Q: The target is the bacterial mercuric resistance operon regulatory protein: MRTSELAGQAGVNTETLRYYERRGLLTQPPRTPGGYRDYPPSTVELLRFIKRAQELGFTLDEIEELLHLDNGGPDACDAARALAEHRRADLEARIRDLQRMHDSLADLVATCDLPRADRNCALLEAIDHRPEATR

The starting binder is a nanobody, numbered sequentially along its chain: QVQLAESGGGLVQPGGSLRLSCSASGGVFRLYTMGWYRQAPGKQRELVASIGGGSYGETNYADSVKGRFTISRDNVEKRVYLEMNNLKPEDTAVYYCNADLSNREYWGQGTQVTVSS

A: Every structure and effect described here is a prediction, and none comes from measurement.

Q: Say we engineer S55→Y into the binder's CDR2. The starting design has no reliable pose, so the serine has no assignable contacts. Gain, loss, or no real change in binding?

A: A predicted loss. The tyrosine mutant has no reliable pose either, so contacts cannot explain it. The starting sequence remains the working design.

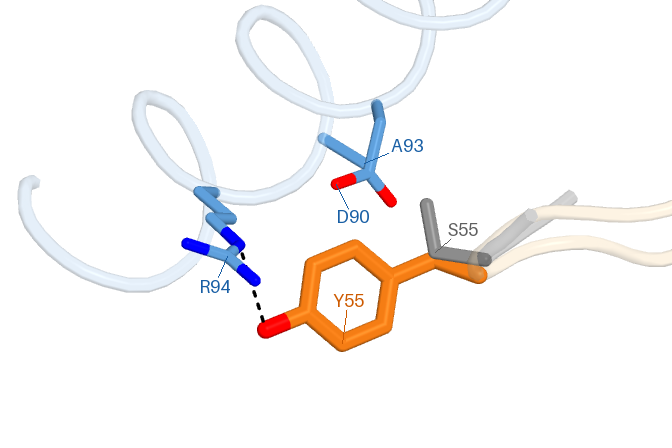
Binder S55→Y near target D90, A93 and R94, with the old binder laid onto the new pose, the old side chain gray, the new one orange and target residues blue. Here and below, any dashes link polar atoms that lie close in one sampled model; some don't hold up in repeat predictions, and the text doesn't count them.

Q: Evaluate G27→T in CDR1 with G54→N in CDR2, where neither glycine has a defined partner: better binder, worse binder, or equivalent?

A: A worse binder, as modelled, and still without a settled pose. Glycine allows backbone shapes that other residues resist, which may matter in either loop. Both replacements are dropped.

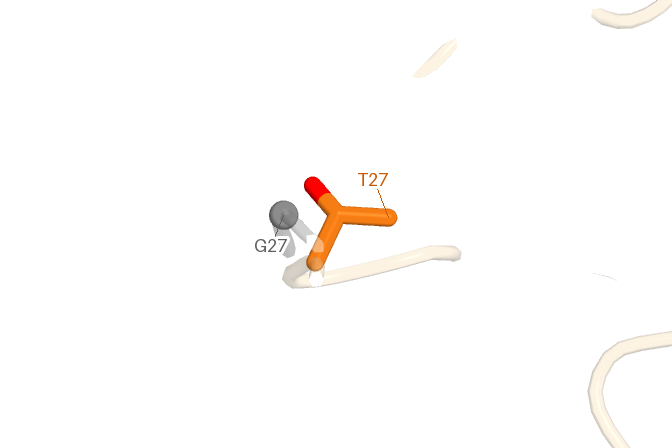
Binder G27→T, with the old binder laid onto the new pose and no target residue close enough to draw.

Q: Weaker or stronger: the binder with G26→S and Y32→L, two CDR1 positions that also lack defined contacts?

A: Weaker, by prediction. No dependable pose emerges to suggest why, and neither replacement is kept.

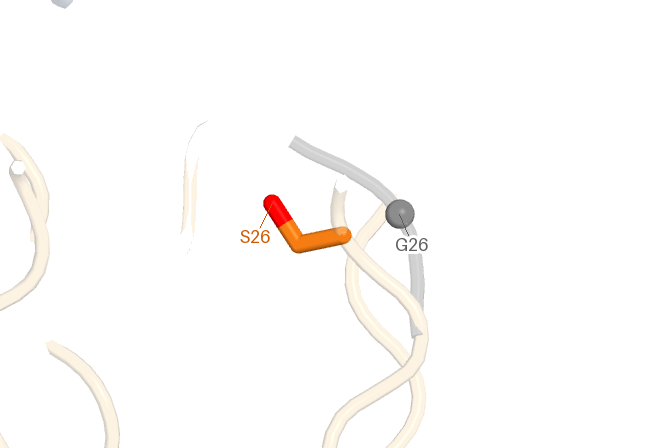
Binder G26→S, with the old binder laid onto the new pose and no target residue within drawing range.

Q: In CDR3, D100 and S102 have no assignable partners. Does D100→E with S102→T hurt or help binding?

A: It is predicted to help, and a defined pose appears. Binder E100 hydrogen-bonds to target T27, while binder T102 rests against target L25 and hydrogen-bonds to E64 and H68. Glutamate's longer reach and threonine's extra methyl group may both contribute, though this mutant cannot separate them. It becomes the working design.

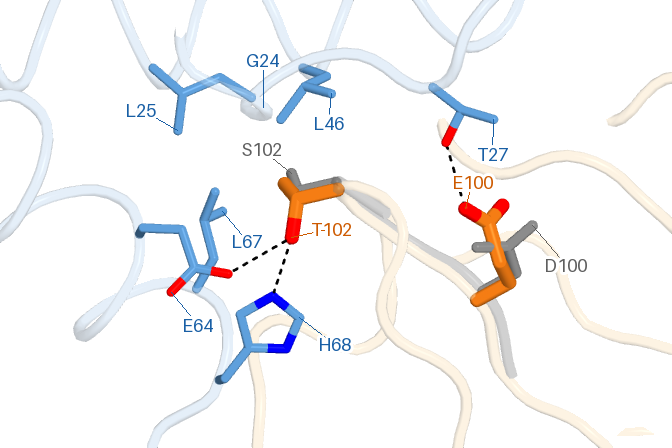
Binder D100→E and S102→T with target L25, T27, E64 and H68.

Q: Binder Y32, in CDR1, lies against target H68 and hydrogen-bonds to it and to the L67 backbone. If Y32→F were adopted, would it be worth keeping?

A: Yes, predicted binding improves, and it joins the working design. F32 still lies against target H68, without either hydrogen bond. Binder E100 gains packing against target T27, while binder Q1 loses a backbone hydrogen bond to H68. The ring seems to be the useful part, and the hydroxyl's bonds may not repay the cost of removing it from water.

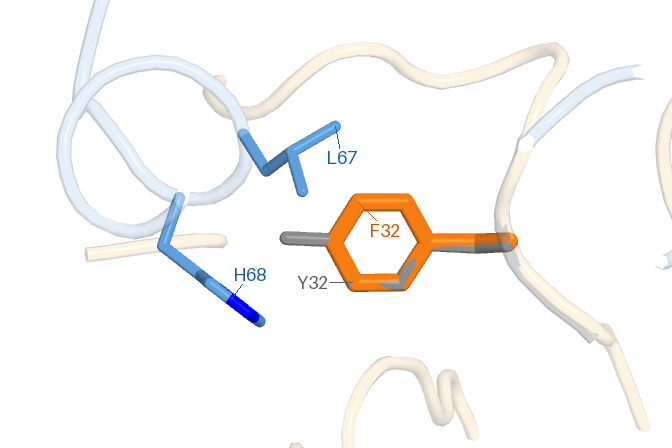
Binder Y32→F with target L67 and H68.

Q: In CDR2, E58 sits against target P41 and hydrogen-bonds to S42. In CDR3, T102 meets target L25 and hydrogen-bonds to H68. Say we introduce E58→K and T102→A. Gain, loss, or no real change?

A: A large predicted loss, leaving no trustworthy pose. Lysine reverses a charge, and alanine gives up both a hydroxyl and packing surface. Either could be responsible, and the working design takes neither.

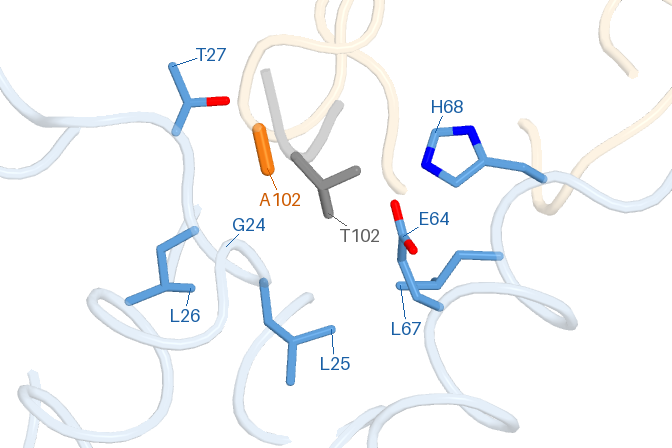
Binder T102→A, laid onto the earlier pose, with target L25, T27 and H68.

Q: G54 in CDR2 grazes target E45, and R104 in CDR3 forms a salt bridge with target E64 while leaning on H68. Evaluate G54→N with R104→N: better, worse, or equivalent?

A: Far worse in the prediction, with no clear placement on the target. Asparagine is neutral and cannot supply arginine's salt bridge, and a side chain at position 54 may crowd the interface. The two effects cannot be separated here, and both replacements are discarded.

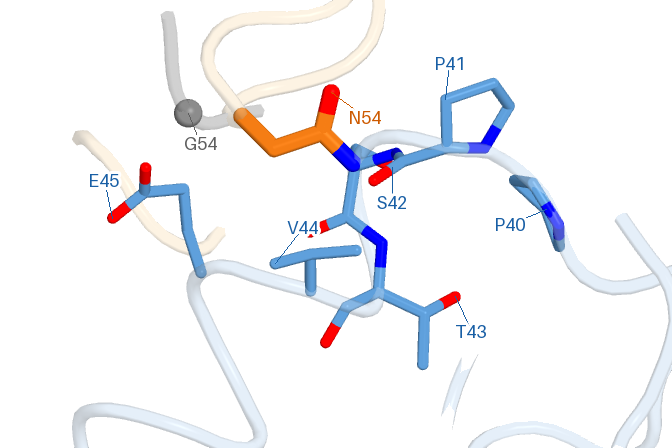
Binder G54→N, laid onto the earlier pose, with target P41, S42 and E45.

Q: The backbone of G26, in CDR1, hydrogen-bonds to target N71. Weaker or stronger: the binder with G26→L?

A: Stronger, as computed, so L26 enters the working design. The leucine only brushes target L69, D70 and N71, but nearby contacts change. Binder Q1 gains a backbone hydrogen bond to target D70, binder V2 packs against D70, and binder S25 pairs backbones with target N71. Binder V28 loses its backbone bond to target L67. The benefit plausibly comes from resettling this stretch against the target loop, more than from burying leucine.

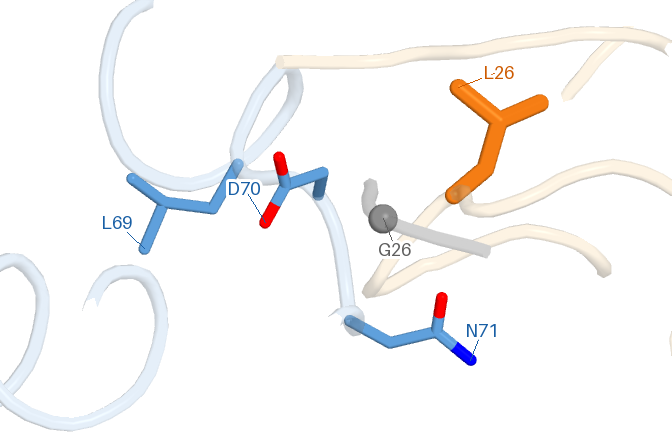
Binder G26→L with target L69, D70 and N71.

Q: Binder E58 still contacts target P41 and S42. Binder T102 contacts target L25 and H68, and its backbone now hydrogen-bonds to T27. Does E58→V with T102→S hurt or help?

A: It hurts predicted binding badly, and the pose becomes uncertain. Valine's side chain cannot hydrogen-bond to target S42, while serine keeps threonine's hydroxyl but lacks the methyl that may fit against target L25. Either loss could matter, so the working design stays as it is.

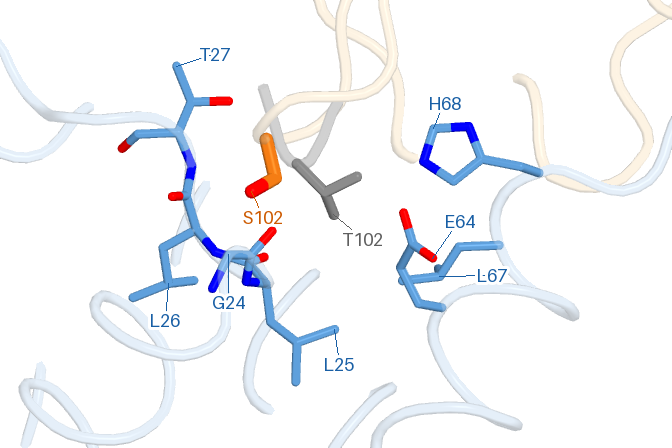
Binder T102→S, laid onto the earlier pose, with target L25, T27 and H68.

Q: G53 in CDR2 makes slight contact with target S42, and binder R104 still engages target E64 and H68. Would G53→N with R104→Y be worth keeping?

A: No, modelled binding declines sharply, and no convincing pose remains. Tyrosine might pack against a histidine, but it offers target E64 no positive charge. Both mutants lacking R104 fare badly, which suggests the salt bridge matters, although each also replaces a CDR2 glycine.

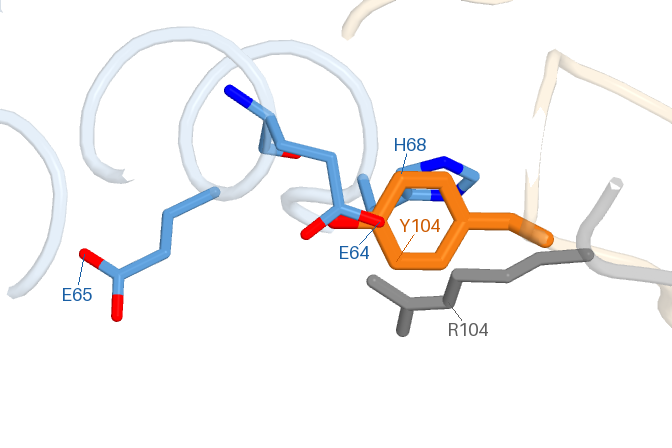
Binder R104→Y, laid onto the earlier pose, with target E64, E65 and H68.

Q: N103 in CDR3 hydrogen-bonds to the target backbone at L26 and Q28. It also packs against target T27 and bonds to it through its own backbone. Say we engineer in N103→Y. Gain, loss, or no real change?

A: A large computed loss, with no secure pose. Asparagine's compact amide can both donate and accept hydrogen bonds, which suits an exposed loop backbone. A bulky tyrosine probably cannot reproduce that arrangement, and N103 stays.

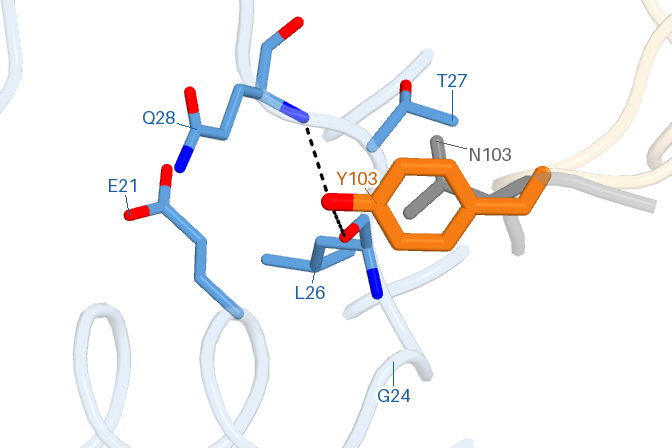
Binder N103→Y with target L26, T27 and Q28.

Q: E100 in CDR3 packs against target T27 and hydrogen-bonds to it. Evaluate E100→D, a return to the starting residue: better, worse, or equivalent?

A: A worse binder, by prediction. Aspartate makes no consistent target contact. Binder N103 gains a hydrogen bond to target T27, but binder T102 loses its backbone bond there. Binder E58 also loses its bond to target S42, and binder V2 its packing against target D70. Since the charge is unchanged, glutamate's extra length is probably what counts. E100 is retained.

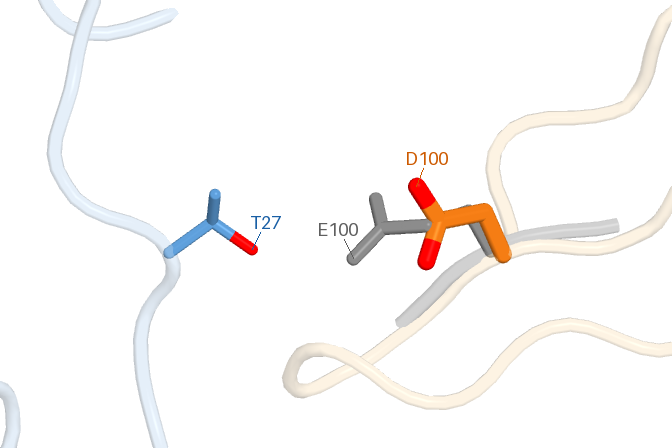
Binder E100→D with target T27.

Q: Y56 in CDR2 rests on target P41. Weaker or stronger: the binder with Y56→S?

A: Neither, as predicted binding is about the same. Serine also rests on target P41, so this contact apparently does not need an aromatic ring. The working design keeps Y56.

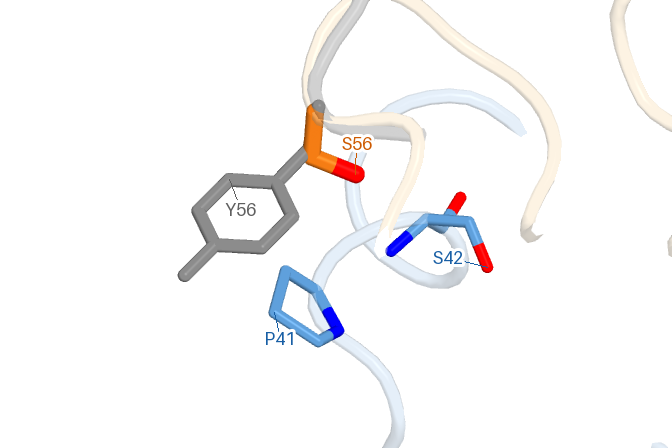
Binder Y56→S with target P41 and S42.

Q: Binder G54, in CDR2, lies just within reach of target E45. Does G54→K, on its own, hurt or help?

A: It is predicted to hurt greatly, and the binder no longer has a clear pose. Lysine near glutamate looks attractive, but this position may need glycine's small size or backbone freedom. That would also fit both mutants containing G54→N. The glycine stays.

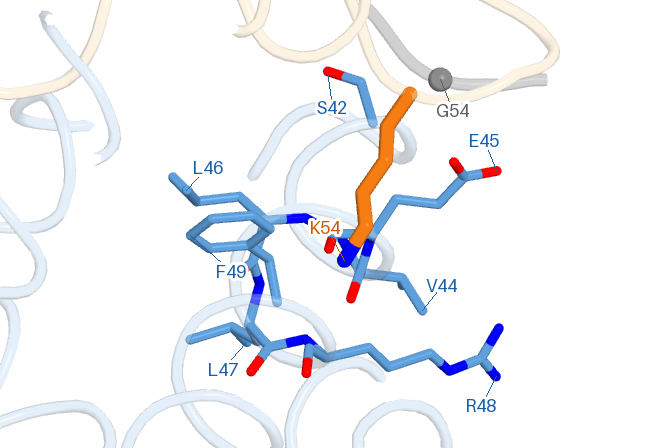
Binder G54→K, laid onto the earlier pose, with target S42, E45 and R48.

Q: G27 in CDR1 shares a backbone-to-backbone hydrogen bond with target L69. If G27→S were adopted, would it be worth keeping?

A: No, expected binding falls steeply, without a dependable pose. Serine has the same backbone bonding groups, so the likelier problem is that its side chain crowds the site or disfavors the loop shape that presents them.

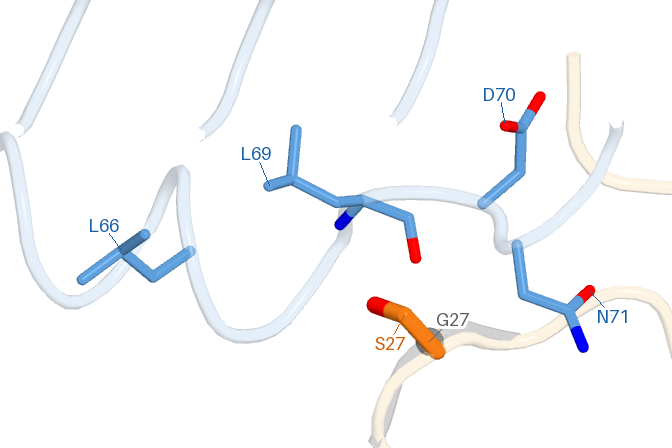
Binder G27→S, laid onto the earlier pose, with target L66, L69, D70 and N71.

Q: L31 in CDR1 nestles against target E45, L46 and F49. Say we introduce L31→K. Gain, loss, or no real change?

A: A large loss in modelled binding, with no credible pose. Target L46 and F49 offer a nonpolar surface suited to leucine. Burying a charge there probably costs more than pairing with target E45 could return, so L31 remains.

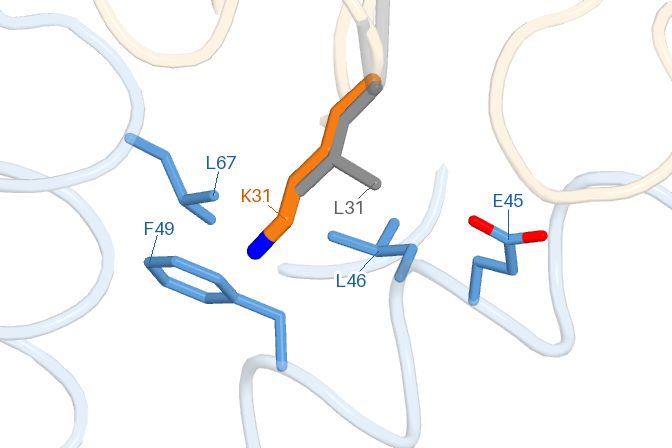
Binder L31→K, laid onto the earlier pose, with target E45, L46, F49 and L67.

Q: Which design comes out best overall?

A: The working design carrying G26→L, Y32→F, D100→E and S102→T: QVQLAESGGGLVQPGGSLRLSCSASLGVFRLFTMGWYRQAPGKQRELVASIGGGSYGETNYADSVKGRFTISRDNVEKRVYLEMNNLKPEDTAVYYCNAELTNREYWGQGTQVTVSS

It is predicted to bind far better than the start, with moderate confidence in the modelled interface.

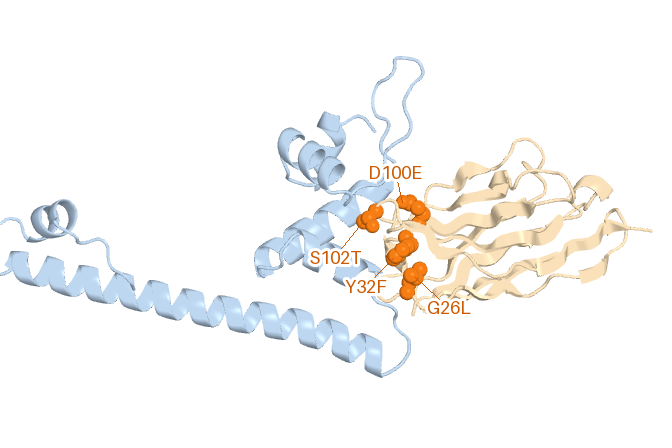
The whole final complex, with the target pale blue, the binder pale orange and side chains that differ from the start as orange spheres.

Q: What does this target want from a binder?

A: At the target's L25 to Q28 loop, the predictions favor polar CDR3 side chains of particular lengths: glutamate at 100 and asparagine at 103. They also support threonine at 102, spanning target L25 and H68, and arginine at 104, opposite target E64, although that evidence comes only from paired replacements.

On the target's helices they favor nonpolar packing, with binder L31 against target L46 and F49, and binder F32 against target H68. The model also places binder V28 and L101 against target L67, and binder R30 in a salt bridge with target E45, though close to the like charge of target R52. No mutant tests those three binder positions.

Along target L69 to N71, the predictions favor backbone pairing, apparently helped by leucine at binder position 26 and glycine at 27. Near target P41 and S42, binder E58 seems worth preserving, while position 56 accepts serine as readily as tyrosine.

In the binder, they disfavor replacing G27 or G54, putting lysine at 31, shortening E100, or placing a bulky ring at 103.